Editing a Minibinder Against CheW

The target is CheW from a Poribacteria bacterium, an adaptor protein of chemotaxis signalling. Its site consists mainly of strands, with nearby helix and loop residues, and mixes hydrophobic side chains with charged ones.

Target sequence: MSGGAQFVSFKLGEEKYGIDILSVKEIIRMQPVTRVPNTPEYVRGVINLRGEIIPIVDLRKKLGIPPTEDKSNRIIVVEHQDKKVGFIVDSVSEVLRVEEDSIEPPPSMMRIDSRYISGIAKLDGEFMIVLDLNRLLEEELETAQLEKISQMAEQVEQTTT

Starting binder, a helical minibinder of 83 residues: SAIEEIRKLAKEFSEKDGDRYYEVLLEVALNQADMHFGGDFEKYLNSEIKKLEEEVKKDDDPDKKEKLEFFKEALEIVKKDNQ

The predicted pose of the binder on its target:
């Protein structure tokens, strides 16, 4: 009977976005992020999560959406190919089950870069923009940059003894 | 059911923040239990509580204490239902 996928939904600006729950490890509150020099503008830095150095990406900046600084901001920790990345979002909304046939291709007139969008889910009275984590994280340059950032942060921590 | 009771608990915890943080946290936790613990939510909760207790020992963080309280209350609900 289960004919749908579950998504963690969240806000970036005024729009609702979704990430497949199978990729989500946990949702954490904002915490201090250690800046790493010479990184893209959308990389906030790194955090130490239970001994693991995780790069933190400001998803609003990556998608060209003005950030809203608010106490409701959250970090969604995702895992893809055994690598963890934290995404800063404006707020988390809910977990939704969405039937696959209610997910349509993105329209060609979208203002947001459609490279990162796998589809648009119709909800009662609104839409959810479904993000493609493979495109967000598997771009050869992006993955290599994030791994390098984590390795640089680990080296800095080790040399401060 | 126990899960419905825990969802109500999550809603109560979320109302403190004015958002739905604990409601989303619970659904992610249920998915993690399905993926890694064969759907045994009690086992998942015991594992997470152990991790959080260690974190709270190192860093007396009110947010982590609140999360620990939520998971402990959820565990009690699950234990009653399993007995």
């Amino acid at each position: 009977m289960s004919g749908g996928a579950q998504f963690v939904s969240f806000k970036l600006g005024e729009e609702k976005y979704g990430i497949d729950i199978l990729s989500v490890k946990e949702i954490i509150r904002m915490q201090p992020v250690t800046r790493v020099p010479n990184t893209p503008e959308y990389v906030r830095g790194v955090i130490n999560l239970r001994g693991e150095i995780i790069p933190i990406v400001d998803l609003r900046k990556k998608l060209g959406i003005p950030p809203t600084e608010d106490k409701s901001n959250r970090i969604i920790v995702v895992e893809h190919q055994d690598k963890k990345v934290g995404f800063i979002v404006d707020s988390v909304s809910e977990v939704l089950r969405v039937e696959e046939d209610s997910i349509e291709p993105p329209p060609s007139m979208m203002r947001i870069d459609s490279r990162y969008i796998s589809g648009i889910a119709k909800l009662d009275g609104e839409f959810m923009i479904v993000l493609d984590l493979n495109r967000l994280l598997e771009e050869e340059l992006e993955t290599a940059q994030l791994e390098k950032i984590s390795q640089m942060a680990e080296q800095v921590e080790q040399t401060t003894t | 059911s126990a899960i419905e009771e825990i969802r109500k608990l999550a809603k109560e915890f979320s109302e403190k923040d004015g958002d739905r943080y604990y409601e989303v946290l619970l659904e992610v936790a249920l998915n993690q239990a399905d993926m890694h613990f064969g759907g045994d939510f009690e086992k998942y909760l015991n594992s997470e509580i152990k991790k959080l207790e260690e974190e709270v020992k190192k860093d007396d963080d009110p947010d982590k204490k609140e999360k620990l309280e939520f998971f402990k209350e959820a565990l009690e609900i699950v234990k009653k239902d399993n007995q």

Nothing here is measured: every structure and every effect on binding comes from computational prediction. Each trial edits the best design so far, called the template.

1. The binder's Tyr21 lies against the target's Ile27, Arg29 and Arg74 and hydrogen bonds to the Ile27 backbone. Is Tyr21 to Asp good or bad for predicted binding? Bad. The aspartate forms salt bridges with both arginines but loses all contact with Ile27. Charge pairing apparently cannot replace the ring's packing and its hydrogen bond.

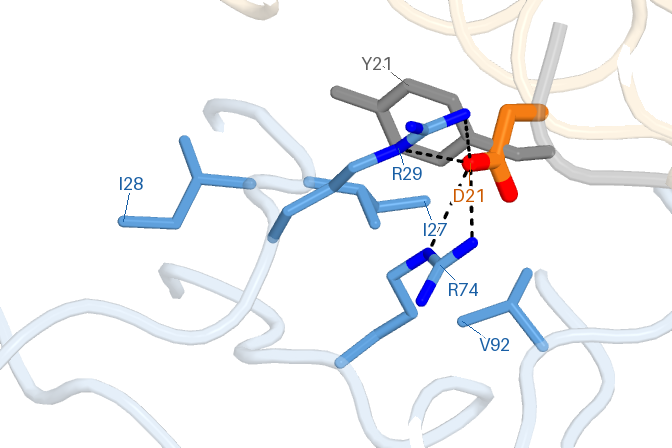
Tyr21 to Asp near the target's Ile27, Arg29 and Arg74, with the old side chain gray, the new one orange and target residues blue. Throughout, dashed lines are the polar contacts of just the one model drawn; the description keeps to bonds found in a majority of the models.

2. In the binder, Tyr22 grazes the target's Arg29, Glu55 pairs with its Arg50, and Glu66 pairs with Arg29. Would making Tyr22 to Leu, Glu55 to Ser and Glu66 to Arg improve on the template? No, the prediction is a setback. The binder sits differently, and none of the new residues keeps a steady contact. Losing acidic partners for the arginines is a plausible cause, though no edit is isolated.

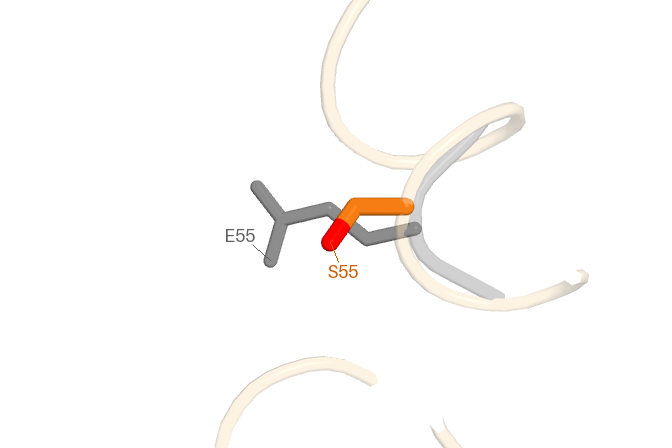
Glu55 to Ser, with the old binder laid onto the new pose and no target residue near enough to draw.

3. The binder's Val24 rests on the target's Val92 and Glu94, Asn31 touches Ile21 and bonds to its backbone, and Glu73 has no steady partner. How do Val24 to Ile, Asn31 to Phe and Glu73 to Lys affect the computed favourability of binding? It goes down. Isoleucine adds the target's Ser93, phenylalanine adds Leu22 but gives up the hydrogen bond, and lysine stays unpartnered. These contacts do not single out a cause.

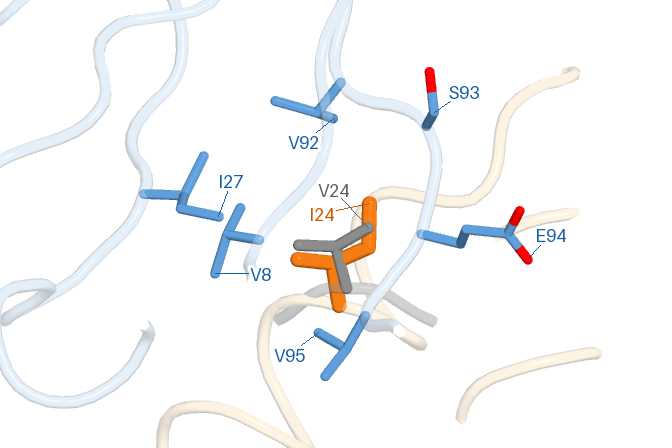
Val24 to Ile beside the target's Val92, Ser93 and Glu94.

4. The binder's Val24, still on the target's Val92 and Glu94, now changes alone. Does Val24 to Met reduce predicted binding? No, it increases it, and this variant becomes the template. Methionine keeps those neighbours and also reaches the target's Val8, Ile27, Ser93 and Val95. Its long, flexible side chain probably covers hydrophobic surface that valine leaves open.

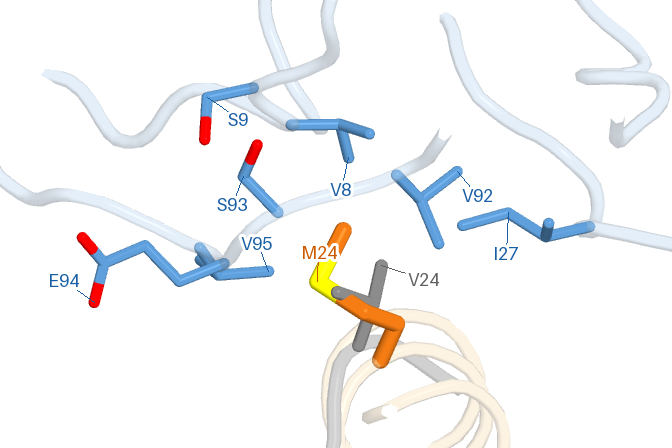
Val24 to Met among the target's Val8, Ile27, Val92 and Val95.

5. The binder's Met24 spans that patch, and its Met35 rests on the target's Leu22. With Met24 to Ile and Met35 to Val, is the variant expected to hold on as well as before? No, far less well. The prediction cannot place it with confidence, so there are no reliable contacts to read. Shorter, branched side chains may fit poorly or strain the helix, but either edit could be responsible.

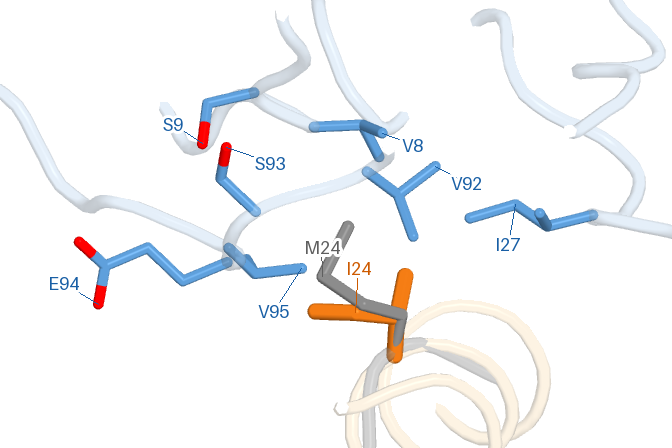
Met24 to Ile, laid onto the earlier pose near the target's Val8, Ile27 and Val92.

6. Consider the binder's Met35 by itself, lying on the target's Leu22. Is modelled binding diminished by Met35 to Gln? No, it is about the same, and the template stays. Glutamine still touches Leu22 and bonds to its backbone, while the binder's Asn31 loses its bond to the target's Ile21. The changes may roughly cancel.

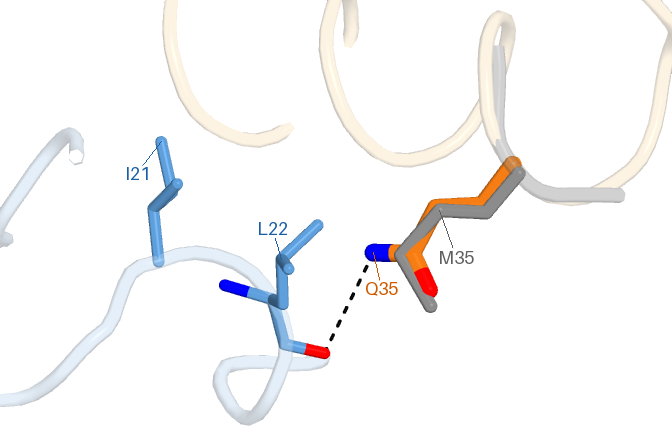
Met35 to Gln next to the target's Ile21 and Leu22.

7. The binder's Asp17 pairs with the target's Arg29, Met24 covers the patch around Val92, and Met35 touches Leu22. Are Asp17 to Ala, Met24 to Val and Met35 to Gln together good or bad for predicted binding? Very bad. Alanine hardly reaches Arg29, valine retreats to the target's Ile27, Val92 and Glu94, and glutamine bonds to the Leu22 backbone. Since Gln35 alone changes little, suspicion falls on the lost salt bridge, the reduced packing, or both.

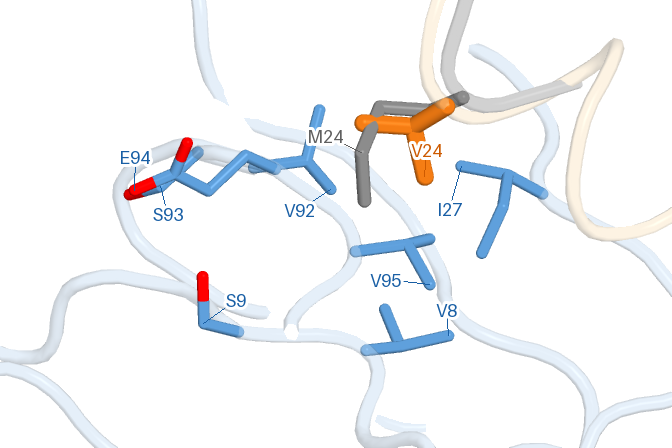
Met24 to Val with the target's Val8, Ile27, Val92 and Glu94.

8. Besides Met24 on its patch, the binder has Gln32 bonding to the target's Lys25 and Val24 backbone, and Glu55 paired with Arg50. Would Met24 to Val, Gln32 to Arg and Glu55 to Asp improve on the template? Yes, an improvement is predicted, and all three edits carry forward. Valine again covers less, arginine lies along Lys25 and pairs with the target's Glu79, and aspartate keeps the Arg50 salt bridge. The binder's Lys67 also gains a bond to the target's Ile27 backbone. These polar gains may outweigh the lost packing, though credit cannot be divided. Valine's success in this company points toward Ala17 as a liability in trial 7.

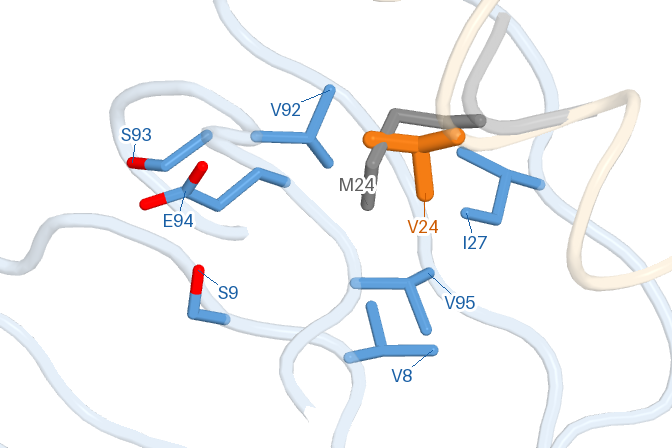
Met24 to Val near the target's Ile27, Val92, Glu94 and Val95.

9. The binder's Asn31 touches the target's Ile21 and bonds to its backbone, and Met35 rests on Leu22. What do Asn31 to Tyr and Met35 to Gln do to the computed favourability of binding? It goes up, and both edits enter the template. Tyrosine lies across Ile21 and Leu22, while glutamine only brushes Leu22. The binder's Arg32 trades the target's Glu79 for its Val24 backbone. The ring covering this hydrophobic pair is the likelier contributor, although Gln35 was neutral only in an earlier template.

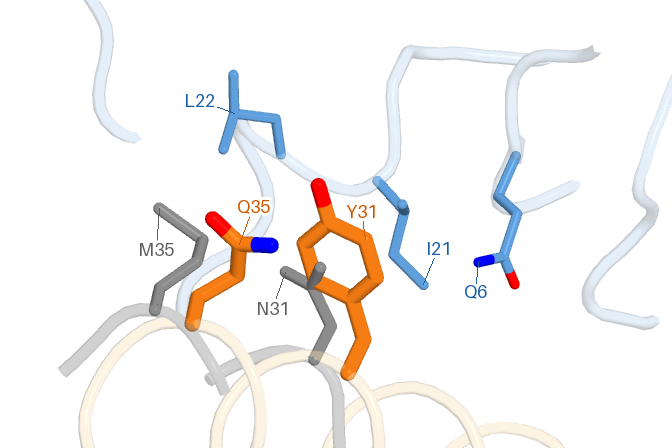
Asn31 to Tyr and Met35 to Gln beside the target's Gln6, Ile21 and Leu22.

10. The binder's Tyr31 now covers the target's Ile21 and Leu22. Does Tyr31 to Trp reduce predicted binding? Yes, sharply. Tryptophan keeps both neighbours and adds the target's Met1 and Gln6, so lost contact is not the explanation. The larger ring may simply fit awkwardly here.

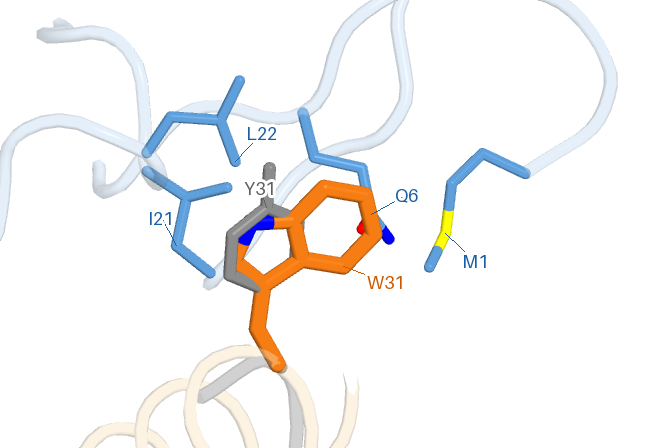
Tyr31 to Trp among the target's Met1, Gln6, Ile21 and Leu22.

11. The binder's Asp17 pairs with the target's Arg29 and Arg74, Arg20 engages Ser93 and Glu94, and Glu66 pairs with Arg29. After Asp17 to Asn, Arg20 to Gln and Glu66 to Arg, should the variant hold on as well as before? No, it is predicted to do far worse, and no dependable placement emerges. Removing both acids near Arg29 while adding a positive charge plausibly spoils the electrostatic match, though the edit at 20 may contribute.

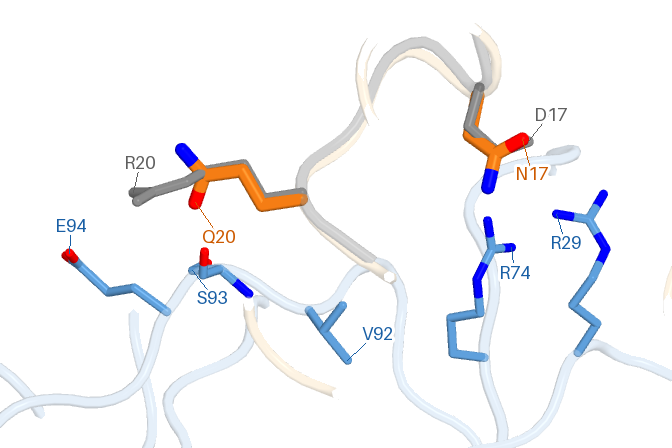
Arg20 to Gln and Asp17 to Asn, with the target's Arg29, Arg74, Ser93 and Glu94.

12. The binder's Asp55 forms a salt bridge with the target's Arg50 and sits near its like-charged Glu26. Is modelled binding diminished by Asp55 to Gln? Yes, greatly. Glutamine still touches Arg50 but cannot pair charges with it, and the binder's Lys67 loses its links to the target's Glu26 and Ile27. The acid seems to anchor this side of the interface, which would also fit the setback with serine.

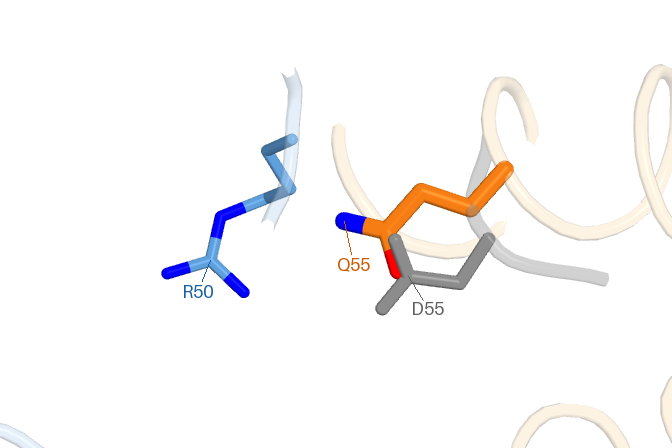
Asp55 to Gln facing the target's Arg50.

13. The binder's Tyr21 bonds to the target's Ile27 backbone amid Arg29, Arg74 and Val92, and Glu66 pairs with Arg29. Are Tyr21 to Met and Glu66 to Gln good or bad for predicted binding? Bad, by a wide margin. Methionine packs broadly, reaching the target's Ile28, but makes no backbone bond, and glutamine reduces the salt bridge to a hydrogen bond. Either loss could matter; the first echoes trial 1.

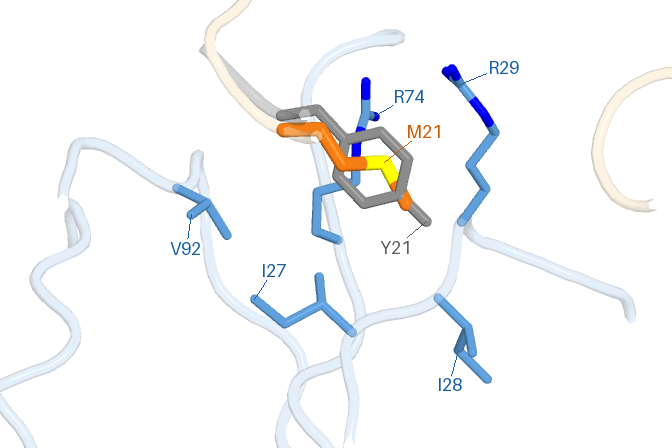
Tyr21 to Met near the target's Ile27, Ile28, Arg29 and Arg74.

14. The binder's Arg20 bonds to the target's Ser93 backbone and pairs with Glu94. Would Arg20 to His improve on the template? No, it is predicted to be a lateral change, and the template stays. Histidine only skims the target's Val92 and Ser93, and the binder's Asp17 loses the target's Arg74. Those interactions apparently contribute little, perhaps because water competes for them.

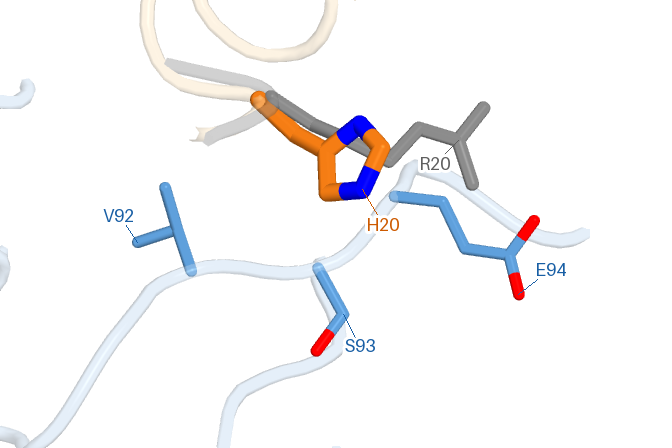
Arg20 to His beside the target's Val92, Ser93 and Glu94.

15. The binder's Glu27 rests against the target's Val95. How does Glu27 to Ile affect the computed favourability of binding? It falls steeply. Isoleucine still touches Val95, while the binder's Tyr31 picks up the target's Gln6 and Arg32 loses its backbone bond. The contacts do not clearly explain so large a drop, but a hydrophobic neighbour evidently need not call for a hydrophobic partner.

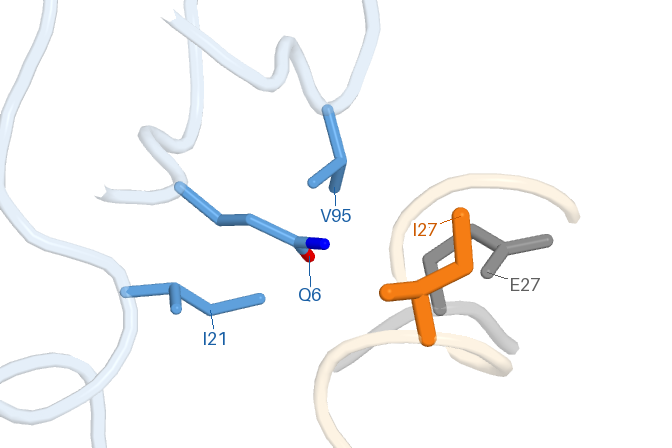
Glu27 to Ile near the target's Gln6, Ile21 and Val95.

16. The binder's Asp17 pairs with the target's Arg29 and Arg74, Tyr21 packs on both and bonds to the Ile27 backbone, and Asp63 touches Arg29. Do Asp17 to Glu, Tyr21 to Val and Asp63 to Glu reduce predicted binding? Yes, severely. Glu17 keeps only Arg29, valine touches Ile27 and Arg74 without the hydrogen bond, and Glu63 gains the target's Ile28 and Arg29 backbone. Losing tyrosine is again a reasonable suspect, though it is not isolated.

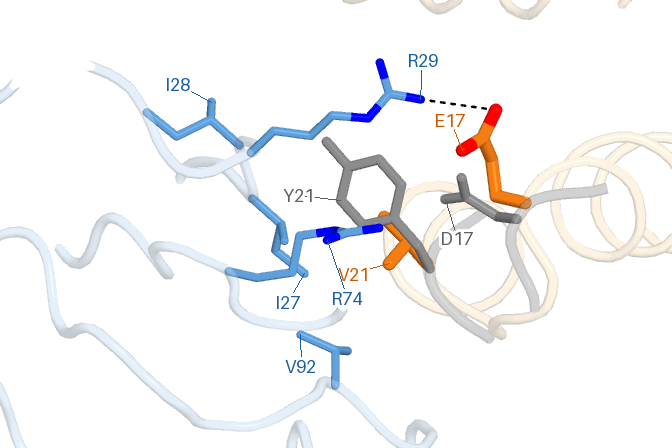
Tyr21 to Val and Asp17 to Glu, with the target's Ile27, Arg29 and Arg74.

17. The binder's Arg20 engages the target's Ser93 and Glu94, Val24 rests on Val92 and Glu94, and Arg32 meets the target's Lys25 and Val24 backbone. With Arg20 to Asp, Val24 to Ile and Arg32 to Met, is the variant expected to hold on as well as before? No, much less well, and its position on the target is uncertain. Aspartate might repel Glu94, and isoleucine at 24 appears only in losing variants, but neither is tested alone.

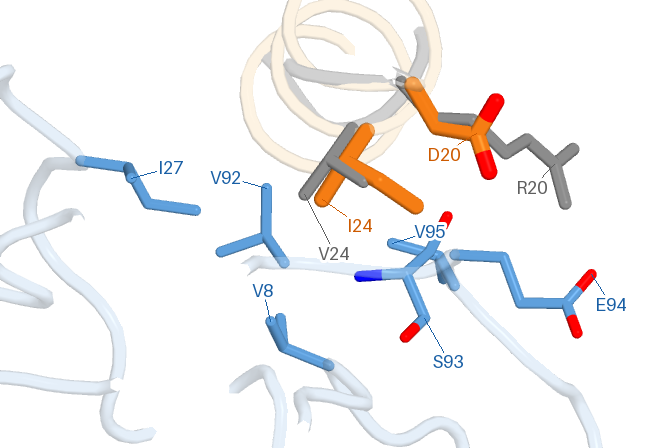
Val24 to Ile and Arg20 to Asp, laid onto the earlier pose by the target's Val92, Ser93 and Glu94.

The best design overall comes from trial 9. It is predicted to bind far better than the start, with a confidently modelled interface, and differs by Asn31 to Tyr, Gln32 to Arg, Met35 to Gln and Glu55 to Asp.

Final binder: SAIEEIRKLAKEFSEKDGDRYYEVLLEVALYRADQHFGGDFEKYLNSEIKKLEEDVKKDDDPDKKEKLEFFKEALEIVKKDNQ

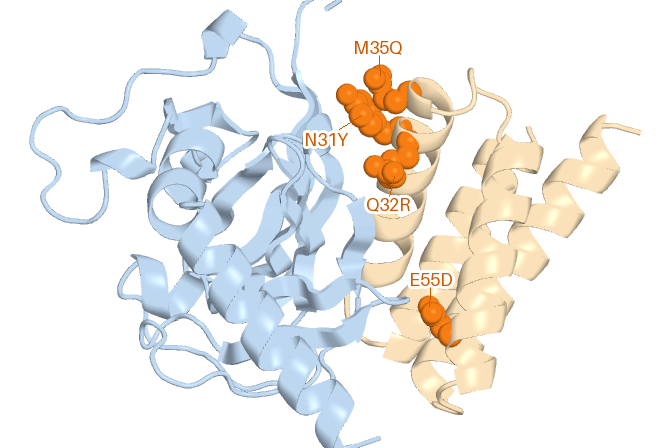
The final complex, with the target pale blue, the binder pale orange and the side chains that differ from the start as orange spheres.

What, then, does this target want? The predictions favor a binder helix laid across its hydrophobic residues, with acids facing the nearby arginines. Binder position 21 favors tyrosine, which combines packing with a bond to the target's Ile27 backbone. Position 24 accommodates valine or methionine against the target's Val92, with methionine better in the only direct comparison. Position 31 favors tyrosine over tryptophan on the target's Ile21 and Leu22, and position 27 favors glutamate over isoleucine.

Among the binder's charges, the clearest predicted need is an acid at 55 for the target's Arg50. Asp17 and Glu66, facing the target's Arg29, also look worth keeping, although they only ever change alongside other residues, as does Arg32. Position 20 tolerates histidine and position 35 glutamine. The predictions argue against removing those acids or replacing Tyr21, and more tentatively against isoleucine at 24. They also warn against adding bulk just to touch more of the target.